Target, methylated-DNA--protein-cysteine methyltransferase (residues carry no prefix): MAAITDEQVETVRALVASVPSGAVTTYGDIADAAGLPSPRIVAWIMRTDSSDLPWHRVIRASGRPAPHLATRQLERLRAEGVLARDGRIALAEYRHTF

Starting antibody Fv (heavy chain H:, light chain L:, each numbered sequentially): VH: EVQLVQSGAEVKKPGASVKVSCKASGYTSTSYFIHWVRQAPGQGLEWIGGIITGVNVIVYRRKFQGRVTMTADTSTSTVYMELSSLRSEDTAVYYCARVGDDFALDVWGQGTLVTVSS VL: DVQVTQSPSSLSASVGDRVTITCRSSQSLKDAYGKTYLSWYLHKPGKAPQLLIYEASNRASGVPDRFSGSGSGTDFTLTISSLQPEDFATYYCMQYDDLWDTFGQGTKVEIK

Predicted starting complex, target first:
Amino acid sequence: MAAITDEQVETVRALVASVPSGAVTTYGDIADAAGLPSPRIVAWIMRTDSSDLPWHRVIRASGRPAPHLATRQLERLRAEGVLARDGRIALAEYRHTF
Amino acid sequence: EVQLVQSGAEVKKPGASVKVSCKASGYTSTSYFIHWVRQAPGQGLEWIGGIITGVNVIVYRRKFQGRVTMTADTSTSTVYMELSSLRSEDTAVYYCARVGDDFALDVWGQGTLVTVSS
Amino acid sequence: DVQVTQSPSSLSASVGDRVTITCRSSQSLKDAYGKTYLSWYLHKPGKAPQLLIYEASNRASGVPDRFSGSGSGTDFTLTISSLQPEDFATYYCMQYDDLWDTFGQGTKVEIK
Repeated sequence: MAAITDEQVETVRALVASVPSGAVTTYGDIADAAGLPSPRIVAWIMRTDSSDLPWHRVIRASGRPAPHLATRQLERLRAEGVLARDGRIALAEYRHTF
Repeated sequence: EVQLVQSGAEVKKPGASVKVSCKASGYTSTSYFIHWVRQAPGQGLEWIGGIITGVNVIVYRRKFQGRVTMTADTSTSTVYMELSSLRSEDTAVYYCARVGDDFALDVWGQGTLVTVSS
Repeated sequence: DVQVTQSPSSLSASVGDRVTITCRSSQSLKDAYGKTYLSWYLHKPGKAPQLLIYEASNRASGVPDRFSGSGSGTDFTLTISSLQPEDFATYYCMQYDDLWDTFGQGTKVEIK
């Protein structure tokens, strides 16, 4: 596996922080913008060090939150005007562009 | 040529902690991705969590959150997993494994038996 | 959590038999780029697990060609085309698409 740098970690944090209320992004979009090899690395960075970030605005490419987090993530998104239909967020309606 | 060598077997009492080491060799980078997996007697493999060394990115399975701590010492190329508040059901063989470029677990340590008994 | 369920839990077979093990995921493991996050492992008593298949169908380095993986989305199959004496083991699928890796419960392959 290629080295993951502190600069890449901070870039991920900055990209997440930049997503405004009412918009979402995906782990893949952040990975592409940060030059990371996988959306899974972004998810791990956020899990470790994202309590001060709008983590709820980052979703999977399918539009679904993780099943065990669905209630909390969807509640925060709903409060910001981002609505799920059948448990999915329509990316075309809410996607933030970096 | 990557190899993972784990510390030896441990016997612990309920309520104690155990710290298992996993020494990596053959890496060309100080940043590498290690998972911990266990197998209790008569049970299947169970993922515990993982660490990306160098940048100290760590994820724990929710079941273990609050009882597990993963650390790394890059000067010795060693990763540690510490499990606290041990119970008899924590008796298992504990494995470290490398996450390869394809994100599968392609190199495994030999395993460390941890026995928790009164 | 994404769950993966294997079938059967155990089977008995003879050397030379074709063996098929299935793994079903509670959610699709395919990403927007078509990559599939499912791997298969072999585990023998007293030994470390061994990676057999990654990305549903790719054999890991050094794995004999009698092992093959297939599947799409939620349904996956590991096939051993001609069972050998060294293939007695428990086989696990693992999903790695979500934040957490999840193993199937295992399939024990025993000699008749």

All structures and binding outcomes here are computed predictions, and none has been checked by experiment.

## Variant 1: L:A32→D

Q: L:A32, in CDR-L1, only grazes the target's loop residue A61. Should L:A32→D be considered a gain-of-binding variant?

A: Yes, it is predicted to gain binding and becomes the current lead. The aspartate rests against A61, and the backbone of L:D98 gains a hydrogen bond to R40. The longer side chain probably fills space that alanine leaves open.

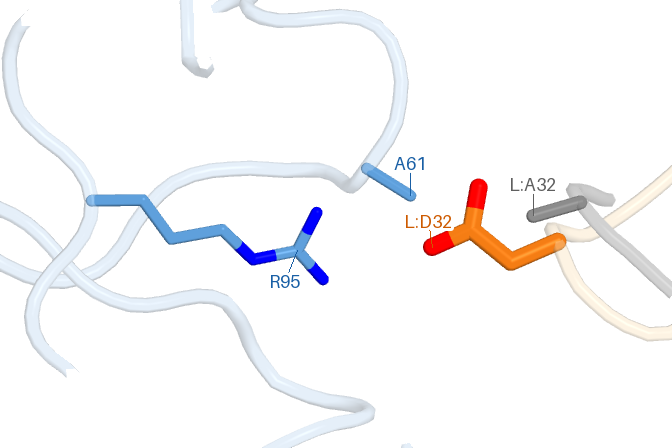
L:A32→D near A61 and R95, with the old side chain gray, the new one orange and target residues blue. The close-ups each come from a single predicted structure, whose polar contacts are dashed; a bond that most other predictions lack is treated as absent in the text.

## Variant 2: L:Y37→G

Q: L:Y37, also in CDR-L1, makes glancing contact with S38. If L:Y37→G were built, would it beat the current lead at binding?

A: Most likely, yes, and by a wide predicted margin, so it is carried forward. The glycine merely brushes R40, but H:V57 now meets T48, H:F103 meets R40 and L:Q27 meets P67. R40 loses its bonds to L:D98 and L:D101. Removing a bulky ring that contributes little may let both chains settle more closely.

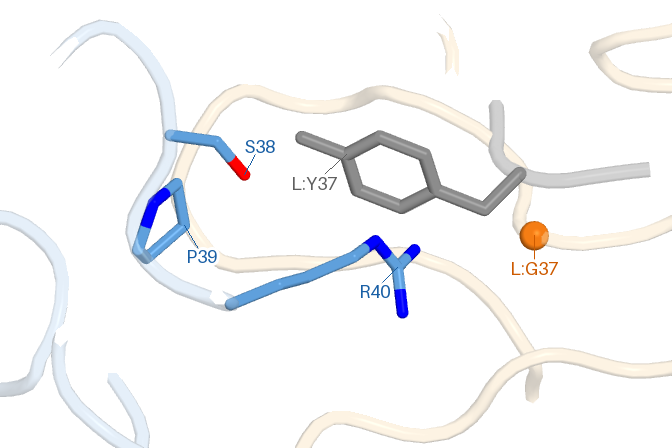
L:Y37→G beside S38, P39 and R40.

## Variant 3: H:S31→R and H:V55→Q

Q: H:S31 in CDR-H1 touches A3 and hydrogen-bonds to the I4 backbone, while H:V55 in CDR-H2 nestles among I4, T5, D6 and V9. Do H:S31→R and H:V55→Q improve complementarity?

A: No, predicted binding worsens. The arginine keeps the hydrogen bond and adds a salt bridge to D6, but the glutamine retains only V9, and H:V57 loses I45. Losing valine's compact fit may outweigh the new charge pair, though neither mutation is tested alone.

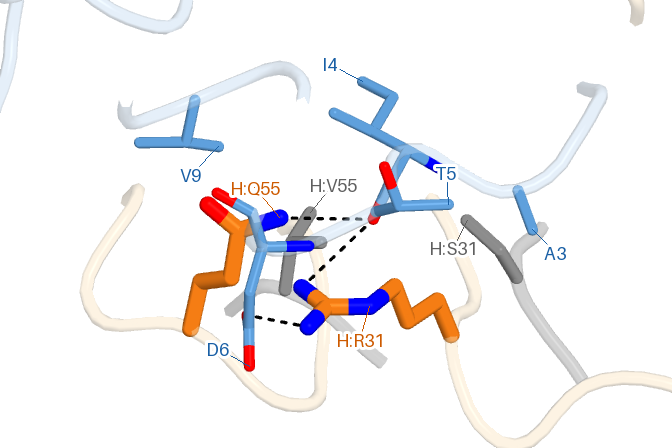
H:S31→R and H:V55→Q with A3, I4, T5, D6 and V9.

## Variant 4: L:D98→V

Q: L:D98 in CDR-L3 lies against A43 and forms a salt bridge with R60. Would L:D98→V be worth keeping?

A: No, modelled binding declines with it. Valine contacts Y27, A43 and R60, and L:Q27 gains a hydrogen bond to R60, but the salt bridge is gone. Pairing with the arginine's charge seems to matter more here than extra nonpolar contact.

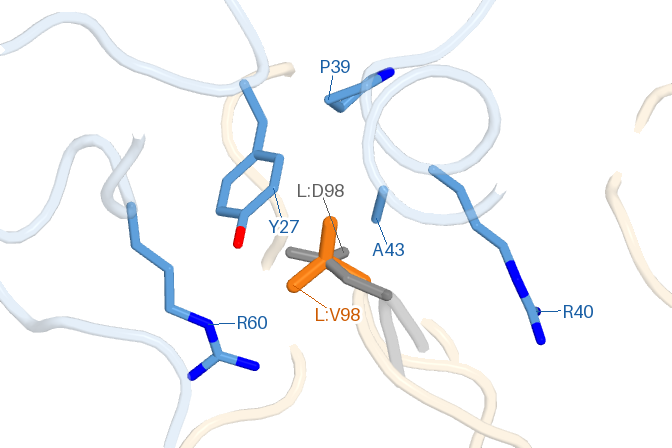
L:D98→V among Y27, P39, R40, A43 and R60.

## Variant 5: H:V57→F

Q: H:V57 in CDR-H2 sits on a target helix, against W44, I45 and T48. True or false: H:V57→F would impair recognition?

A: True, recognition is predicted to suffer. The ring keeps those partners and reaches V9, but H:H35 loses W44, H:V55 loses I4, and the hydrogen bond from H:S31 to I4 disappears. The extra bulk probably pushes neighboring residues off the target.

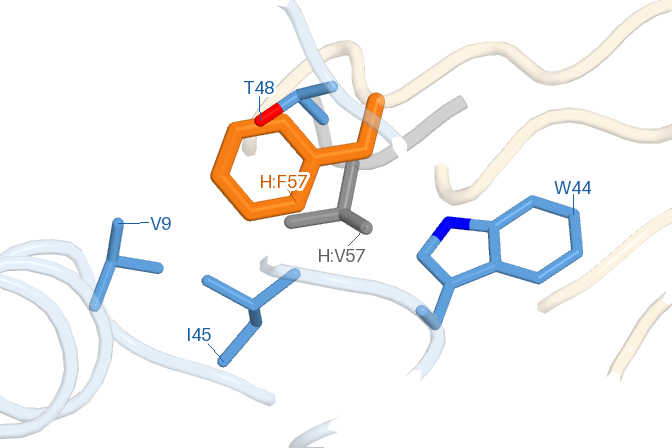
H:V57→F with V9, W44, I45 and T48.

## Variant 6: H:S31→Y and H:V57→I

Q: H:S31 holds A3 and the I4 backbone, and H:V57 touches W44, I45 and T48. Should H:S31→Y with H:V57→I count as a gain-of-binding variant?

A: No, the predicted effect is about neutral, and the current lead stays. Isoleucine keeps valine's partners, as might be expected of a similar branched side chain. Tyrosine only skims A2, A3 and I4. New backbone hydrogen bonds, from L:K30 to R60 and L:K35 to R40, may offset that loss.

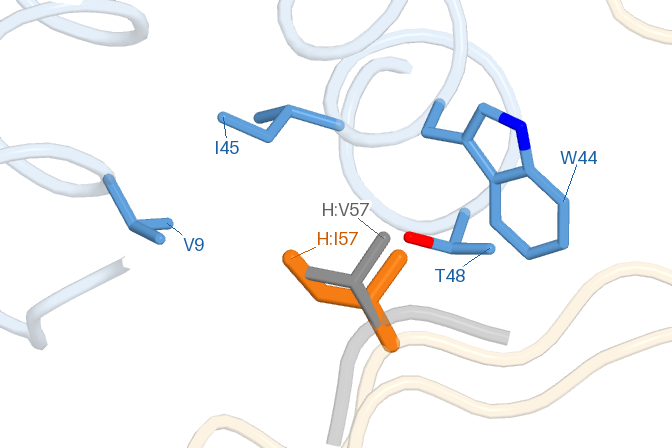
H:V57→I with V9, W44, I45 and T48.

## Variant 7: H:I58→N

Q: H:I58 in CDR-H2 hydrogen-bonds to T48 through its backbone. If H:I58→N were built, would it beat the current lead?

A: Probably not; they are predicted to be about even, so isoleucine stays. Asparagine makes the same bond, and a main-chain contact presumably depends little on which of these side chains is attached.

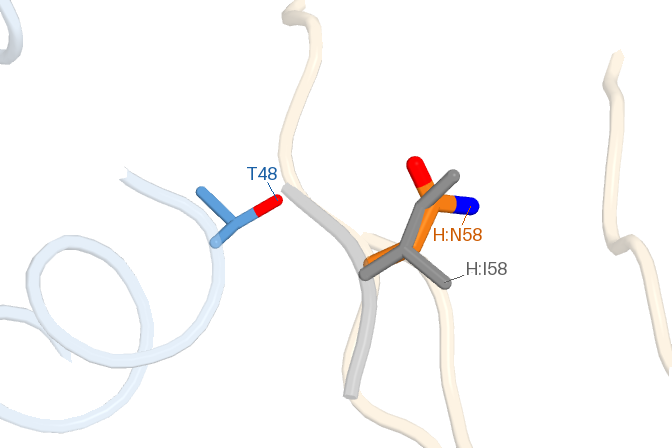
H:I58→N beside T48.

## Variant 8: H:G100→L

Q: H:G100 in CDR-H3 is just within reach of M1. Does H:G100→L improve complementarity?

A: No, computed binding is essentially unchanged, and the mutation is set aside. Although the L:L99 backbone gains a hydrogen bond to W44, the new leucine still only grazes M1. It apparently finds little target surface to cover.

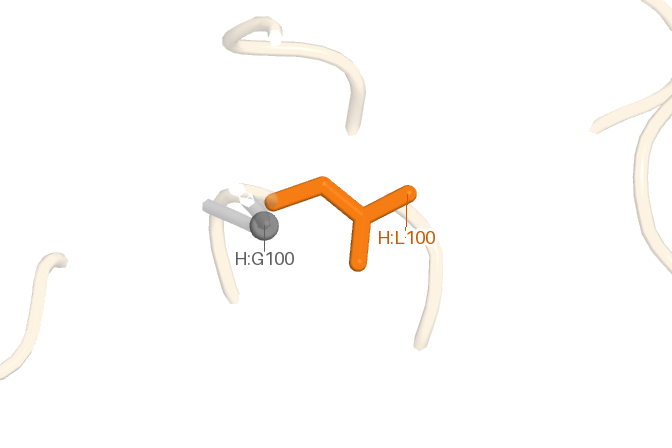
H:G100→L, with no target residue close enough to be drawn.

## Variant 9: L:D32→H

Q: In the current lead, L:D32 hydrogen-bonds to the backbones of Y27, G28 and A61 and fits against G28, P39, R60 and A61. Would L:D32→H be worth keeping?

A: No, predicted binding declines sharply. Histidine touches G28 and hydrogen-bonds to the target's own D32, but the backbone bonds vanish, and L:D31 loses P39. Y27 and G28 begin a helix, where exposed backbone NH groups typically welcome a carboxylate. A largely neutral ring is probably a poor substitute.

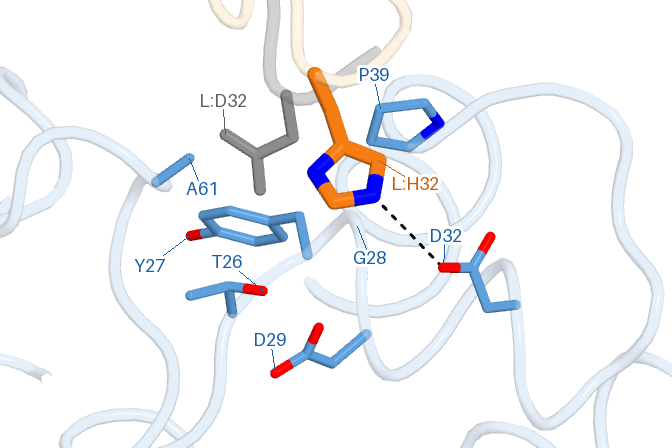
L:D32→H near the target's Y27, G28, D32, P39 and A61.

## Variant 10: H:F103→Y and L:D31→W

Q: H:F103 in CDR-H3 contacts M1, S38, R40 and I41. L:D31 in CDR-L1 lies against P39 and R40, forming a salt bridge with the latter. True or false: H:F103→Y with L:D31→W would leave recognition steady?

A: False, recognition is predicted to be greatly impaired. Tyrosine loses R40, as does L:Y96, while tryptophan keeps both neighbors but forfeits the salt bridge. L:D101 gains a bridge to R40, evidently too little to compensate. Disturbance around R40 is a plausible cause, but either mutation could be responsible.

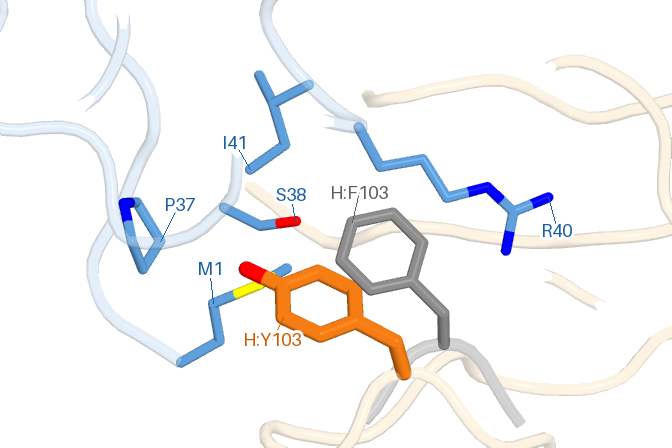
H:F103→Y with M1, P37, S38, R40 and I41.

## Variant 11: H:G100→T and L:W100→P

Q: H:G100 grazes M1, and L:W100 in CDR-L3 leans on the target's H68. Should H:G100→T with L:W100→P be considered a gain-of-binding variant?

A: Yes, it gains predicted binding, and both mutations join the current lead. Threonine only brushes M1, and proline R47, so direct contacts do not explain the gain. Elsewhere, hydrogen bonds involving backbone atoms appear between H:D101 and A2, L:K35 and R40, and L:D97 and R60, while L:L99 leaves A43 and H68. Proline may favor a useful loop shape, but the credit belongs to the pair.

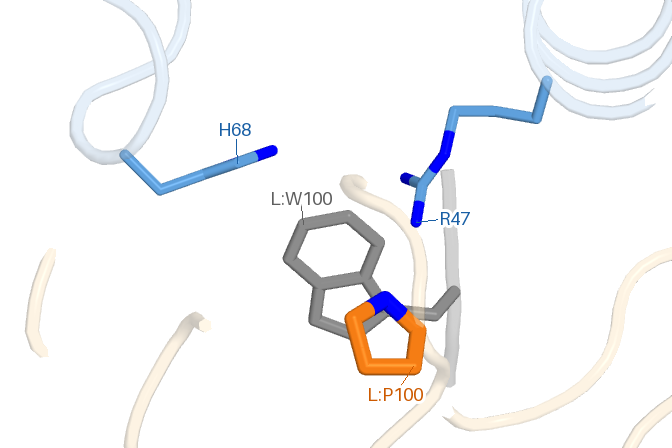
L:W100→P near the target's R47 and H68.

## Variant 12: L:D32→E and L:L99→G

Q: L:D32 bonds to the backbones of Y27, G28 and A61. L:L99 in CDR-L3 rests on W44 and R47, with a backbone hydrogen bond to R47. Would a variant with L:D32→E and L:L99→G beat the current lead?

A: Probably not; it is predicted to fall short. Glutamate bonds to T26 and forms a salt bridge with R95, but keeps only G28 of the backbone bonds and approaches the like-charged D29. Glycine preserves the R47 bond without leucine's packing. The acid's extra length, the missing leucine or both may be the cause.

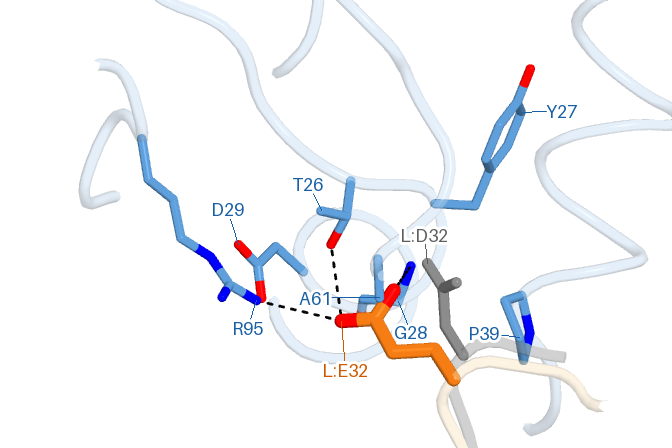
L:D32→E among T26, Y27, G28, D29, A61 and R95.

## Variant 13: H:S31→I and H:V57→W

Q: H:S31 still engages A3 and I4, and H:V57 still meets W44, I45 and T48. Do H:S31→I and H:V57→W improve complementarity?

A: No, modelled binding becomes far worse. Isoleucine finds no lasting contact. Tryptophan adds V9, but H:V55 loses that residue and H:I58 loses its bond to T48. This resembles the apparent crowding with H:V57→F, though losing the serine may also contribute.

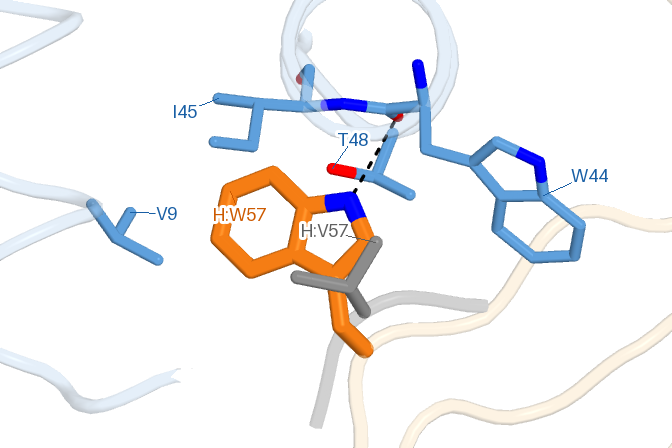
H:V57→W with V9, W44, I45 and T48.

## Variant 14: L:D32→R

Q: L:D32 links the helix start at Y27 and G28 with the loop at R60 and A61. If L:D32→R were adopted, would it be worth keeping?

A: No, predicted binding falls steeply. Arginine makes no stable contact with the target, and L:D31, H:V57 and H:F103 lose their packing against R40, T48 and S38, respectively. A long, positive side chain likely suits neither the space nor the nearby backbone NH groups and R60.

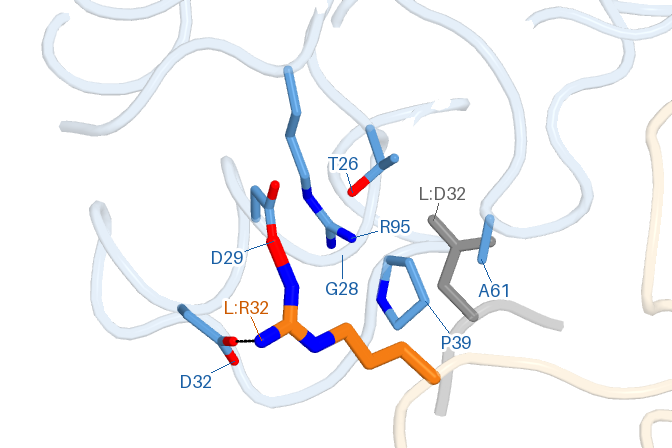
L:D32→R near the target's G28, D29, D32, P39, A61 and R95.

## Variant 15: L:D32→S and L:K35→E

Q: L:D32 holds the Y27, G28 and A61 backbones, while its CDR-L1 neighbor L:K35 bonds to R40 through its own backbone. True or false: L:D32→S with L:K35→E would impair recognition?

A: True, computed recognition weakens, and the current lead stands. Glutamate keeps the backbone bond, but serine only skims R40 and R60, and L:D31 no longer rests against P39 and R40. Serine is probably too short, and lacks the charge, to replace aspartate, although its effect is not isolated.

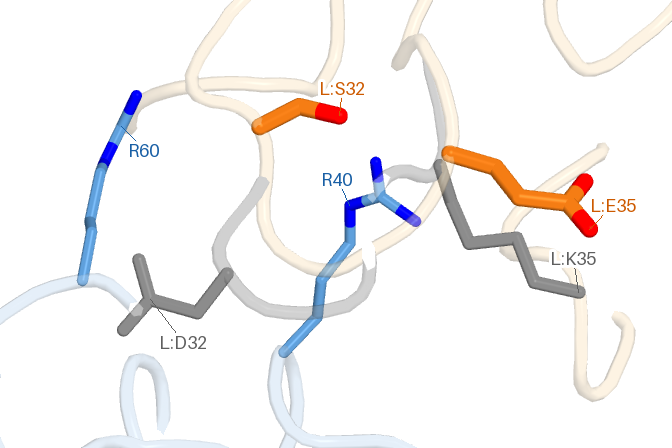
L:D32→S and L:K35→E near R40 and R60, with the old binder laid onto the new pose.

## What the predictions favor

The best design overall is variant 11, which carries L:A32→D, L:Y37→G, H:G100→T and L:W100→P. It is predicted to bind far better than the start, and its interface is modelled with confidence.

Its sequence: VH: EVQLVQSGAEVKKPGASVKVSCKASGYTSTSYFIHWVRQAPGQGLEWIGGIITGVNVIVYRRKFQGRVTMTADTSTSTVYMELSSLRSEDTAVYYCARVTDDFALDVWGQGTLVTVSS VL: DVQVTQSPSSLSASVGDRVTITCRSSQSLKDDYGKTGLSWYLHKPGKAPQLLIYEASNRASGVPDRFSGSGSGTDFTLTISSLQPEDFATYYCMQYDDLPDTFGQGTKVEIK

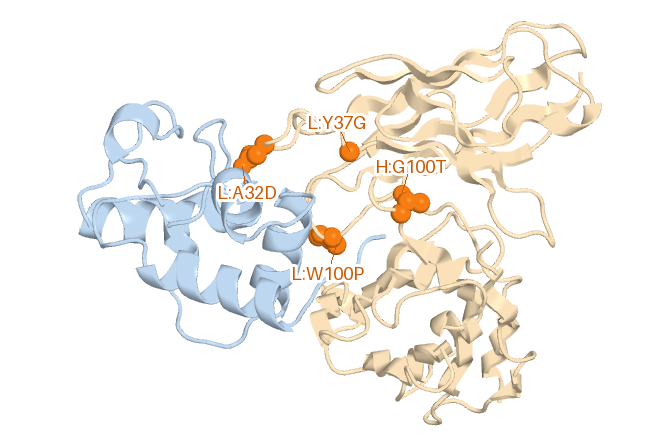
The whole final complex, with the target pale blue, the binder pale orange and side chains that differ from the start as orange spheres.

On the light chain, the predictions favor precisely placed acids. L:D32 caps the helix at Y27 and G28 and reaches A61, and every variant that replaces it fares worse, especially those with histidine or arginine. L:D31, L:D97 and L:D98 pair with the positive charges of R40 and R60. Glycine is strongly preferred to tyrosine at L:37, and L:P100 is favored together with H:T100.

On the heavy chain, they favor close, mostly nonpolar packing. H:F33, H:H35, H:W47 and H:V59 gather around W44, joined by L:L99, while H:F103 covers S38, R40 and I41. Small H:S31 and compact H:V55 fit the target's N-terminal stretch, and H:57 suits a modest branched side chain such as valine. The predictions argue against aromatic bulk at H:57, and against trading the light chain's backbone-binding aspartate or its bridge from L:D98 to R60 for other contacts.